The starting design was a 121-residue nanobody (VHH) set against a mostly helical surface of the inactive histone-lysine N-methyltransferase SUVR2 from Pentapetalae, possibly just one domain of that protein. All structures and binding outcomes here were computed, and none was measured experimentally.

Target: MNKKETKTRVANAFRAMKAIGISEDKVKPVLKSLLILYDKNWALIEEENYRALADAIFERDELEAAEQSKKKIVNSQTTIRKKQPRQLKSLSGR

Starting design: QVQLVESGGGLVQAGGSLRLSCAASGFTSGDSVTYWYRQAPGKEREWVAAIPKAFDRTRYADSVKGRFTISRDNAKNTVYLQMNSLKPEDTAVYYCNVKVMDPDFDVDEYWGQGTQVTVSA

Folding the sequences together gives this model.
């Protein structure tokens, strides 16, 4: 698939999600994950008026909310000693 | 740089089970997807299973559906492949592969070194 065709399909996906109130910044990372997952098989993303994309965005929002609650618990556990602890990826580092 | 280390391969009799692990270190994007691939001697590498980091959607090759299960533990940066009801045709080197997409929607990939699975009759 060439870059022009990809740009068109991406723009169409953004338009479809905007029509149901989902901003481009939320759509883009989920679309990237789905394109990877489906080996760039756009048919699986486009069928049923982008249902798979909308569902995945909802699932990601649910998982991000759960991860944020986890990070708040960890930060709360260390807040007594510090203003803001480092993220998990920097827990051992300086 | 992302580094991937597979483990859990070995020799097992047909009908047996093995669990493969793929431990990732370094930066891994939240938009990444982890794949298992396999390559038998004299054959092309084929995908086996896939799991994204950010949401609960798994995919399997038809040849392994119902026998293999991919899962993840994001806290350990580890993806697993549980292989049940193993058959001699499952004999292959199994590779862990992490895919991410750059801003231009091109895929970048990282590969482990592979782990041998041998299923004897």
């Amino acid at each position: 698939m060439n870059k022009k065709e990809t740009k068109t399909r991406v723009a169409n996906a953004f338009r479809a999600m905007k029509a149901i109130g989902i901003s481009e910044d939320k759509v883009k990372p989920v679309l990237k994950s789905l394109l990877i997952l489906y080996d760039k098989n756009w048919a699986l993303i486009e069928e049923e008026n982008y249902r798979a994309l909308a569902d995945a965005i909802f699932e990601r929002d649910e998982l991000e909310a759960a991860e944020q609650s986890k990070k708040k618990i960890v930060n709360s556990q260390t807040t007594i000693r510090k203003k803001q602890p480092r993220q998990l990826k920097s827990l051992s580092g300086r | 740089q992302v580094q991937l280390v597979e483990s859990g391969g070995g020799l097992v009799q047909a009908g047996g089970s093995l669990r493969l692990s793929c431990a990732a270190s370094g930066f891994t994007s939240g938009d990444s997807v982890t794949y298992w691939y396999r390559q038998a001697p004299g054959k092309e590498r084929e995908w086996v299973a896939a799991i994204p980091k950010a949401f609960d959607r798994t995919r399997y090759a038809d040849s392994v559906k119902g026998r293999f299960t991919i899962s993840r533990d994001n806290a350990k940066n580890t993806v697993y492949l549980q292989m049940n009801s193993l058959k001699p045709e499952d004999t292959a080197v199994y590779y862990c592969n992490v895919k991410v997409m750059d801003p231009d929607f091109d895929v970048d990939e990282y590969w482990g070194q592979g782990t041998q699975v041998t299923v004897s009759a």

Numbering runs sequentially along each chain, not by an antibody scheme. All three CDRs met the target helix running from K28 to Y38. CDR1 lay against target P29, S33 and I36. CDR2 covered target L34, L37 and Y38 and reached A56 and R60. In CDR3, M101 and F105 packed around target K32 and L35, while D106 formed a salt bridge with target K3.

## Candidate 1: R59M and D106G

The predicted verdict on R59M with D106G was reduced binding, so the starting design stayed. In CDR2, methionine packed on target L37 and Y38 as arginine had, but glycine in CDR3 gave up the salt bridge to target K3. The pose shifted, and binder D31 lost its backbone hydrogen bond to target S33. Either substitution could have been responsible.

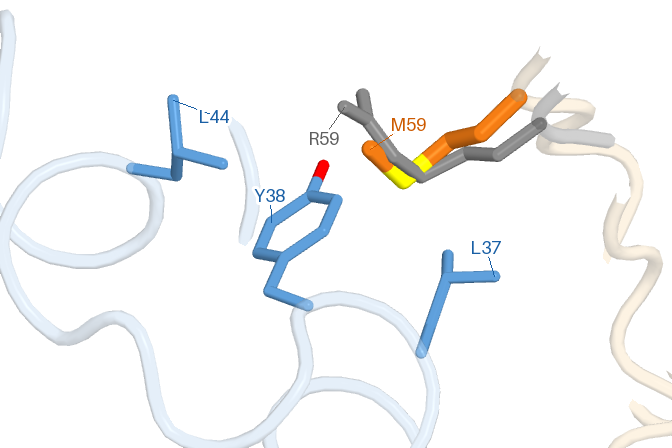
R59M beside target L37 and Y38, with the old side chain gray, the new one orange and target residues blue. Throughout, dashed lines are the polar contacts of just the one model drawn; a bond that most other predictions lack is treated as absent in the text.

## Candidate 2: V33F and F55S

One would expect the V33F and F55S variant to bind far more weakly than the starting design, and it was dropped. Binder V33 had rested on target S33 and I36, and F55 on target S33, L34 and A56. The variant had no reliable pose, so crowding at one site and a cavity at the other are only guesses.

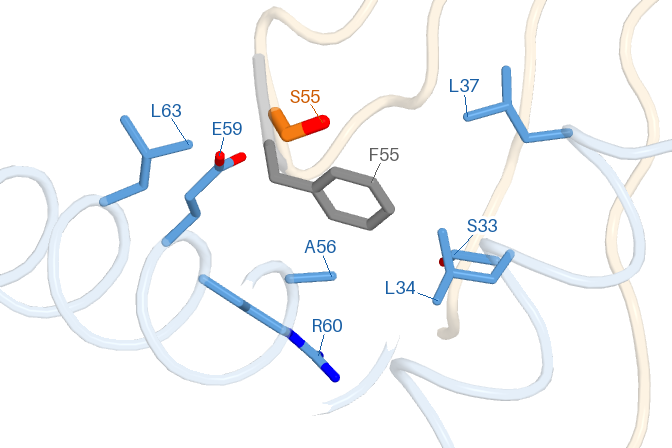
F55S laid onto the earlier design's pose, near target S33, L34, L37 and A56.

## Candidate 3: D56N, K99Q and F105W

Modelled binding under D56N, K99Q and F105W was improved, making this the best design so far. Binder position 56 still only grazed target E59 and L63, and glutamine packed on target I36 as lysine had. Tryptophan kept phenylalanine's contacts with target T6, V10, L31, K32 and L35 and added F14 and K28. The larger ring may have helped, but so might removing a negative charge near target E59.

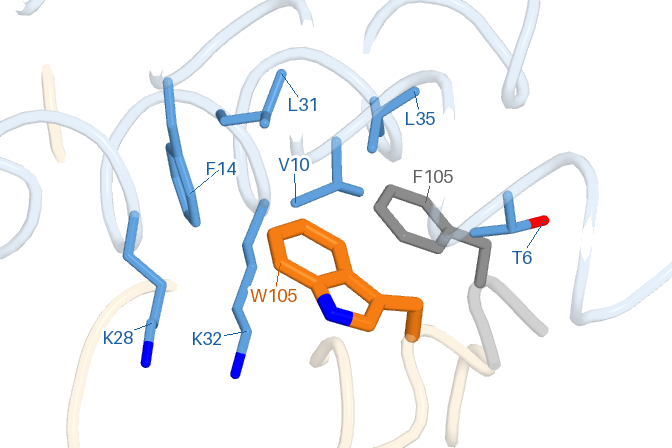
F105W near target V10, F14, K28 and L35, with the old binder laid onto the new pose.

## Candidate 4: P52E and D106E

With P52E and D106E, the computed outcome was a steep decline, and neither was kept. In CDR2, E52 pressed on target L37, which proline had only brushed, while E106 formed a salt bridge with target K3. The pose moved, breaking binder Y35's packing on target I36 and R57's hydrogen bond to target Y38. A carboxylate against leucine was plausibly a poor match.

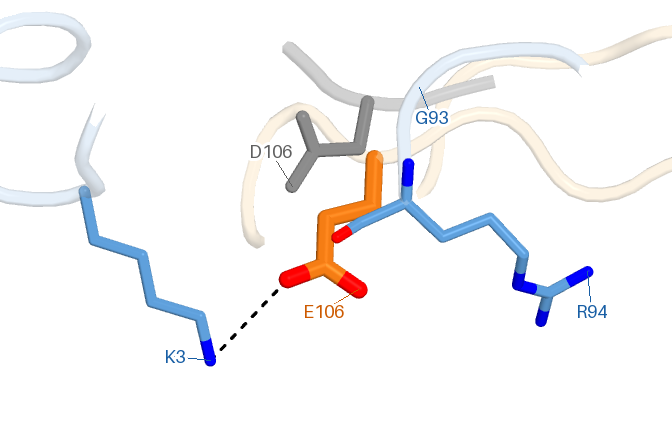
D106E near target K3, G93 and R94, with the old binder laid onto the new pose.

## Candidate 5: W105R

For W105R the predicted verdict was weaker binding, so tryptophan stayed. Its ring had filled a largely hydrophobic patch including target V10, F14, L31 and L35, whereas arginine merely skimmed target K32. The binder shifted and made new contacts elsewhere, but its M101 came off target L35. A flexible, charged side chain apparently could not replace the ring.

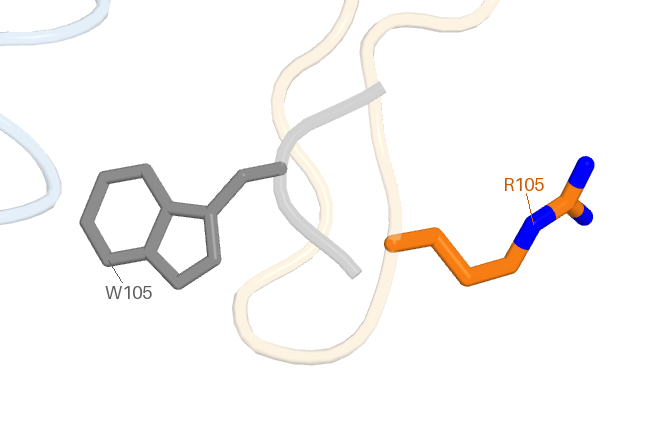
W105R, with the old binder laid onto the new pose and no target residue close enough to draw.

## Candidate 6: A54P

The A54P variant was expected to bind about as tightly as the best design so far, and was not adopted. Alanine in CDR2 had hardly reached the target, while proline packed on target V30 and R60. Binder S32 and K53 gained backbone hydrogen bonds to target S33, but D31 lost a salt bridge to target R60, so the changes may have cancelled.

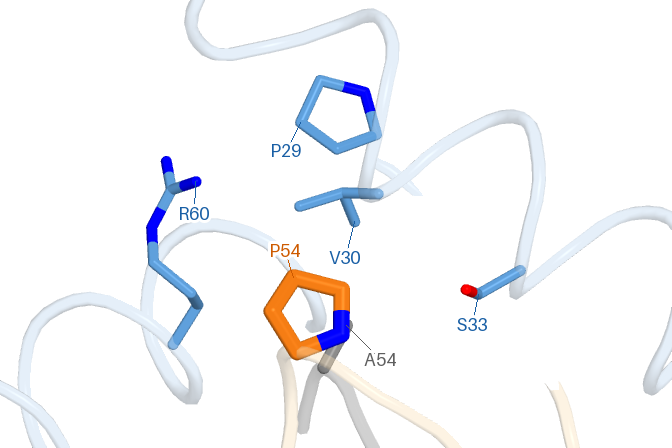
A54P beside target P29, V30, S33 and R60.

## Candidate 7: D106E

Under D106E alone, predicted binding was essentially preserved, and aspartate stayed. The longer glutamate turned a glancing contact with target K40 into a salt bridge, though exposed ion pairs often gain little over contact with water. The result pointed to P52E as the likelier problem in candidate 4.

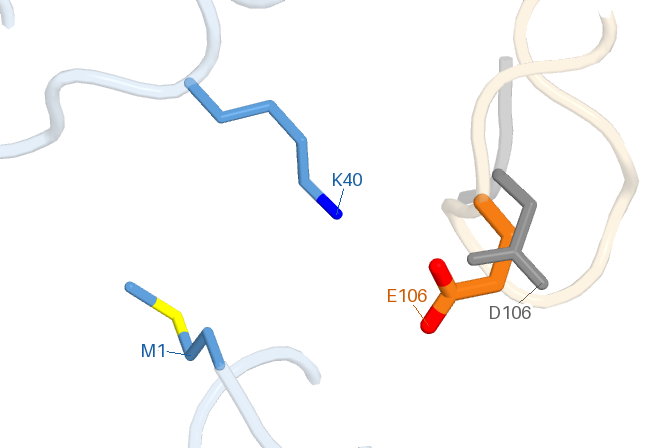
D106E near target M1 and K40.

## Candidate 8: A54S

A54S brought an improvement in computed binding and was carried forward. Serine packed on target R60, which alanine had only grazed. Binder Y35 and R59 gained hydrogen bonds to the backbone of target L37, while Y35's packing on target I36 and W105's backbone bond to target K40 were lost. The benefit may have come from this resettling as much as from serine itself.

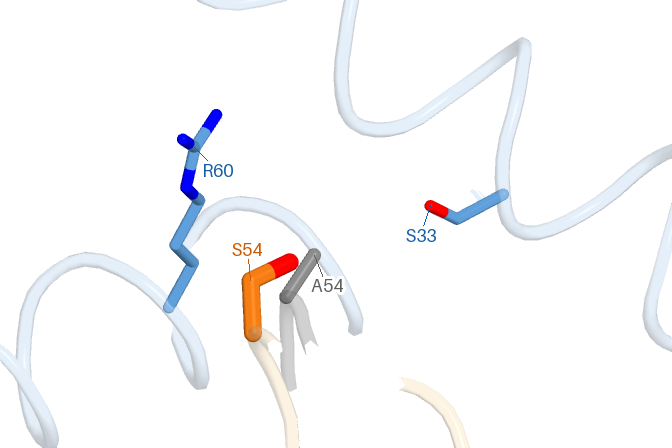
A54S beside target S33 and R60.

## Candidate 9: N56S and R57I

The modelled verdict on N56S with R57I was tighter binding, and this became the best design so far. Asparagine had leaned on target L63, whereas serine hydrogen-bonded to target E59 through both backbone and side chain. Isoleucine gave up arginine's hydrogen bond to target Y38 and salt bridge to E59 but still packed on L37. The pose shifted, bringing binder V33 onto that leucine too. Both replacements looked chemically suited to their neighbors, but their contributions could not be separated.

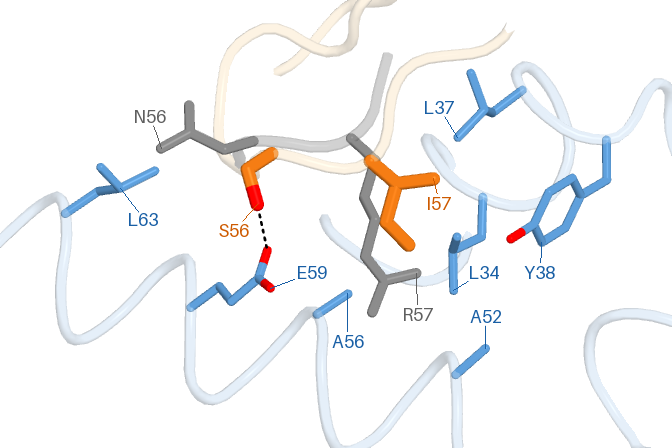
R57I and N56S near target L37, Y38, E59 and L63.

## Candidate 10: D31Q and S54D

One would expect much weaker binding from D31Q with S54D, and the pair was discarded. The salt bridge to target R60 passed from binder position 31 to 54, and glutamine packed on target P29. The pose changed, and binder Y35 and R59 lost their hydrogen bonds to the backbone of target L37. Relocating the charge may have pulled the binder out of register.

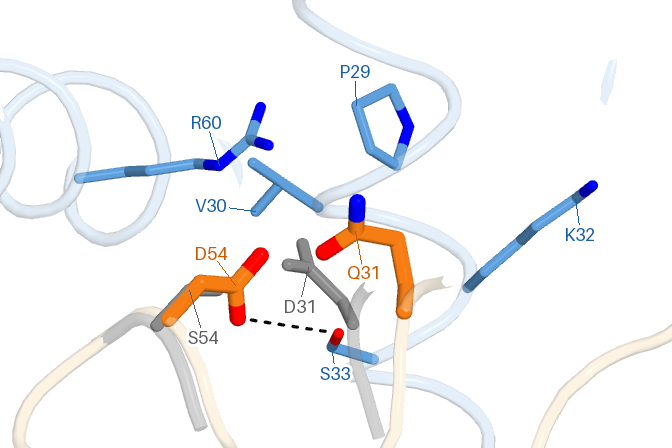
D31Q and S54D near target P29, S33 and R60.

## Candidate 11: W105F

Predicted binding under W105F was about the same, so tryptophan remained. Phenylalanine lost target K28 but still covered V10, L31, K32 and L35. Either aromatic ring seemed sufficient, which cautioned against crediting candidate 3's gain to tryptophan alone.

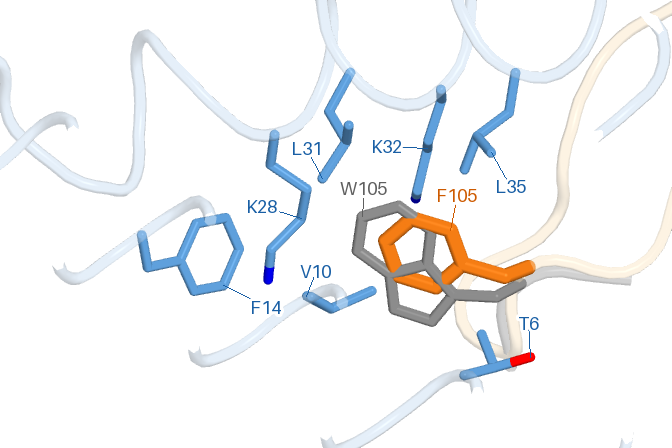
W105F among target V10, K28, L31, K32 and L35.

## Candidate 12: V33P and A50F

With V33P and A50F, the outcome was a large predicted decline, and both were rejected. Binder V33 had packed on target S33, I36 and L37, and A50 had sat just within reach of L37. No dependable pose emerged. Proline may have distorted the backbone, or phenylalanine may have lacked room.

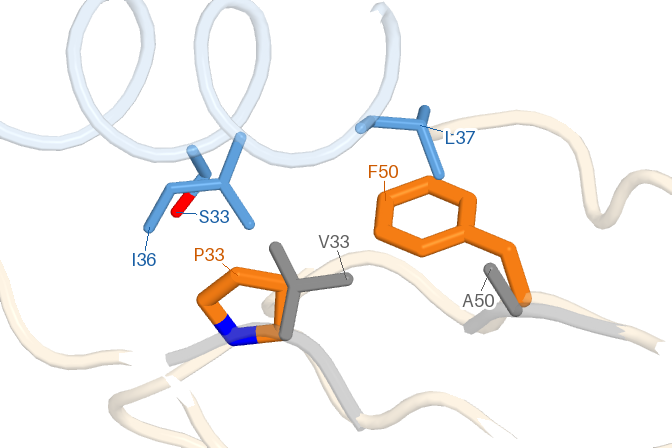
V33P and A50F laid onto the earlier design's pose, near target S33, I36 and L37.

## Candidate 13: S56D

The computed verdict on S56D was reduced binding, so serine stayed. The backbone hydrogen bond to target E59 survived, but the side-chain bond gave way to two negative charges close together, and the pose shifted. Repulsion was the likely cause.

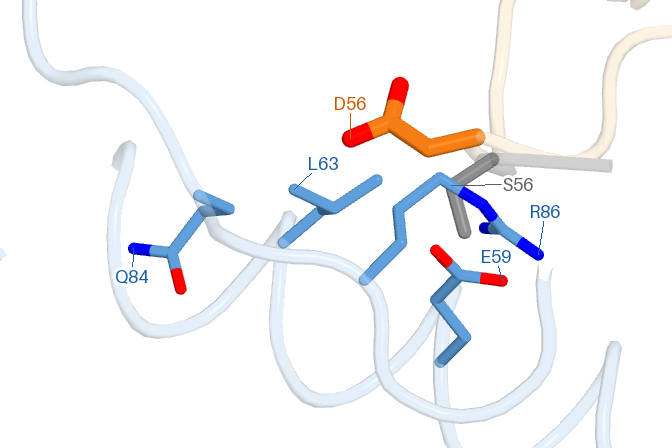
S56D near target E59 and L63, with the old binder laid onto the new pose.

## Candidate 14: S32K, Y35I and S56R

The S32K, Y35I and S56R variant was expected to bind about as well as the best design so far, and was not taken up. Lysine, like serine, made little contact with target S33. Isoleucine lost tyrosine's hydrogen bonds to the backbone of target I36 and L37. Arginine kept the backbone bond to target E59 and added a salt bridge to E62, possibly offsetting that loss.

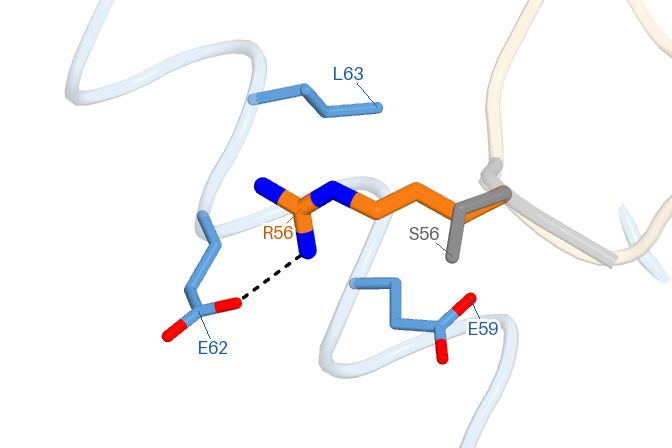
S56R beside target E59, E62 and L63.

## Candidate 15: D102Y

Modelled binding under D102Y was severely impaired, and aspartate was retained. Both residues made a backbone hydrogen bond to target K32, but with tyrosine the pose shifted and binder D106 lost its salt bridge to target K3. The contacts did not explain so large a drop, though aspartate may have helped shape CDR3.

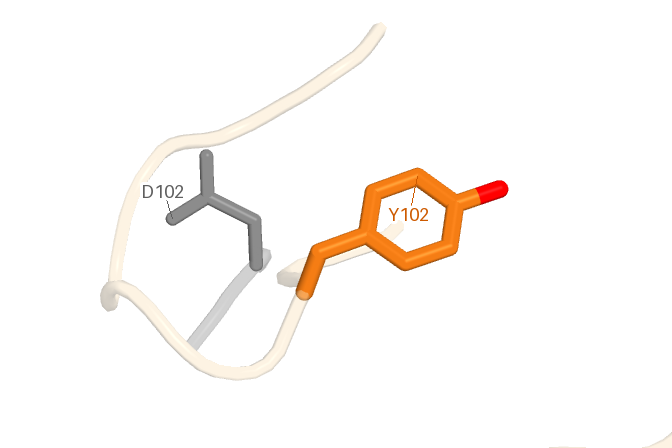
D102Y, with no target residue close enough to draw.

## Candidate 16: Y35F, S54T and R59K

Y35F, S54T and R59K together gave a decline in predicted binding and were set aside. Phenylalanine packed on target I36, threonine on R60, and lysine on L37 and Y38. However, the hydrogen bonds from binder positions 35 and 59 to the target backbone disappeared, as did the salt bridges to target R60 and K3 in the shifted pose. Similar side chains thus kept packing but lost polar contacts, a plausible cause.

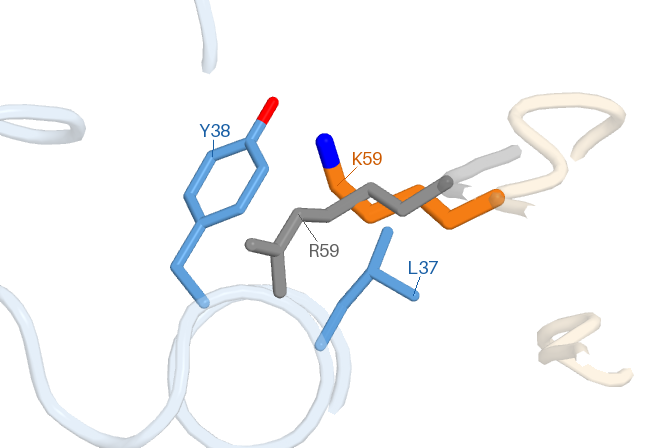
R59K beside target L37 and Y38.

## Candidate 17: S29F

The predicted verdict on S29F was improved binding, making it the best design so far. Neither residue at this CDR1 position touched the target consistently. The pose shifted and binder D31 gained packing on target P29, so any benefit was probably indirect, perhaps through loop shape.

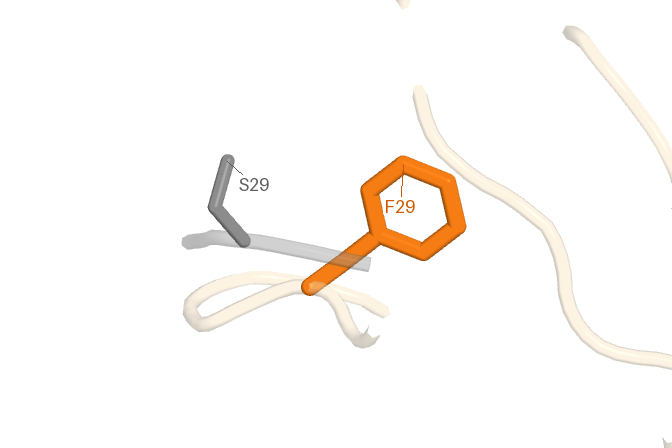
S29F, with the old binder laid onto the new pose and no target residue close enough to draw.

## Candidate 18: M101V

One would expect M101V to bind far more weakly than the best design so far, so methionine stayed. It had spanned target K32, L35 and I36, and the shorter, branched valine no longer reached L35. Hydrophobicity without reach was apparently not enough.

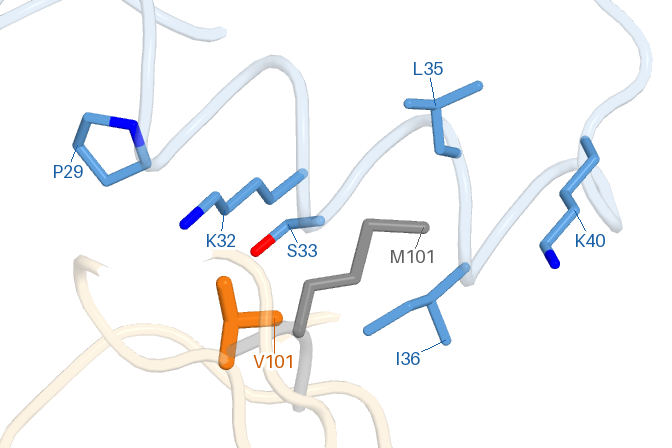
M101V near target K32, L35 and I36.

## Candidate 19: P52Q and F55V

Computed binding under P52Q with F55V was sharply impaired, and neither was kept. Glutamine packed on target S33, whereas proline had brushed L37. Valine held none of phenylalanine's contacts with target V30, S33, L34, A56 and E59. The pose moved, and binder Y35 lost its hydrogen bonds to the target backbone. Losing the ring was a likely contributor, though it was not tested alone.

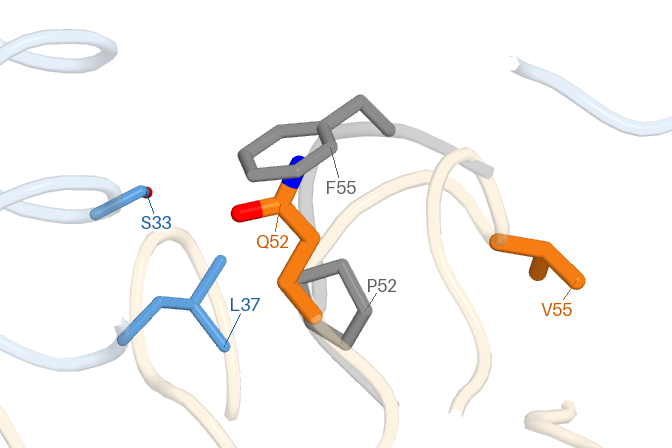
F55V and P52Q near target S33 and L37, with the old binder laid onto the new pose.

## The final design and what the target wants

The overall best was candidate 17, carrying S29F, A54S, D56S, R57I, K99Q and F105W. It had a confidently modelled interface and was predicted to bind far better than the start.

Final design: QVQLVESGGGLVQAGGSLRLSCAASGFTFGDSVTYWYRQAPGKEREWVAAIPKSFSITRYADSVKGRFTISRDNAKNTVYLQMNSLKPEDTAVYYCNVQVMDPDWDVDEYWGQGTQVTVSA

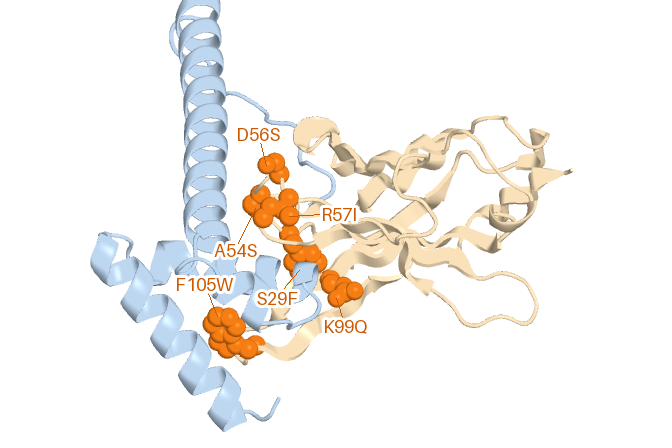
The final complex, with the target pale blue, the binder pale orange and side chains that differ from the start as orange spheres.

The predictions favored hydrophobic coverage of the target's K28 to Y38 helix. The clearest needs were an aromatic ring at binder position 105, against target V10, L31 and L35, and methionine's reach at 101. Binder V33, P52 and F55 also looked worth keeping, although they were only changed in pairs.

Around that core, the favored design had serine at binder 54 and 56, facing target R60 and E59, isoleucine at 57 on target L37 and Y38, and D31 paired with target R60. Binder Y35 and R59 hydrogen-bonded to the target backbone, though Y35 was replaceable in one combination. F29 and D102 seemed to matter indirectly.

The predictions argued against an acid at binder 56, arginine at 105, valine at 101 and tyrosine at 102. A new salt bridge was no guarantee of a predicted gain, and combinations that disturbed the packing around target L37 often fared poorly.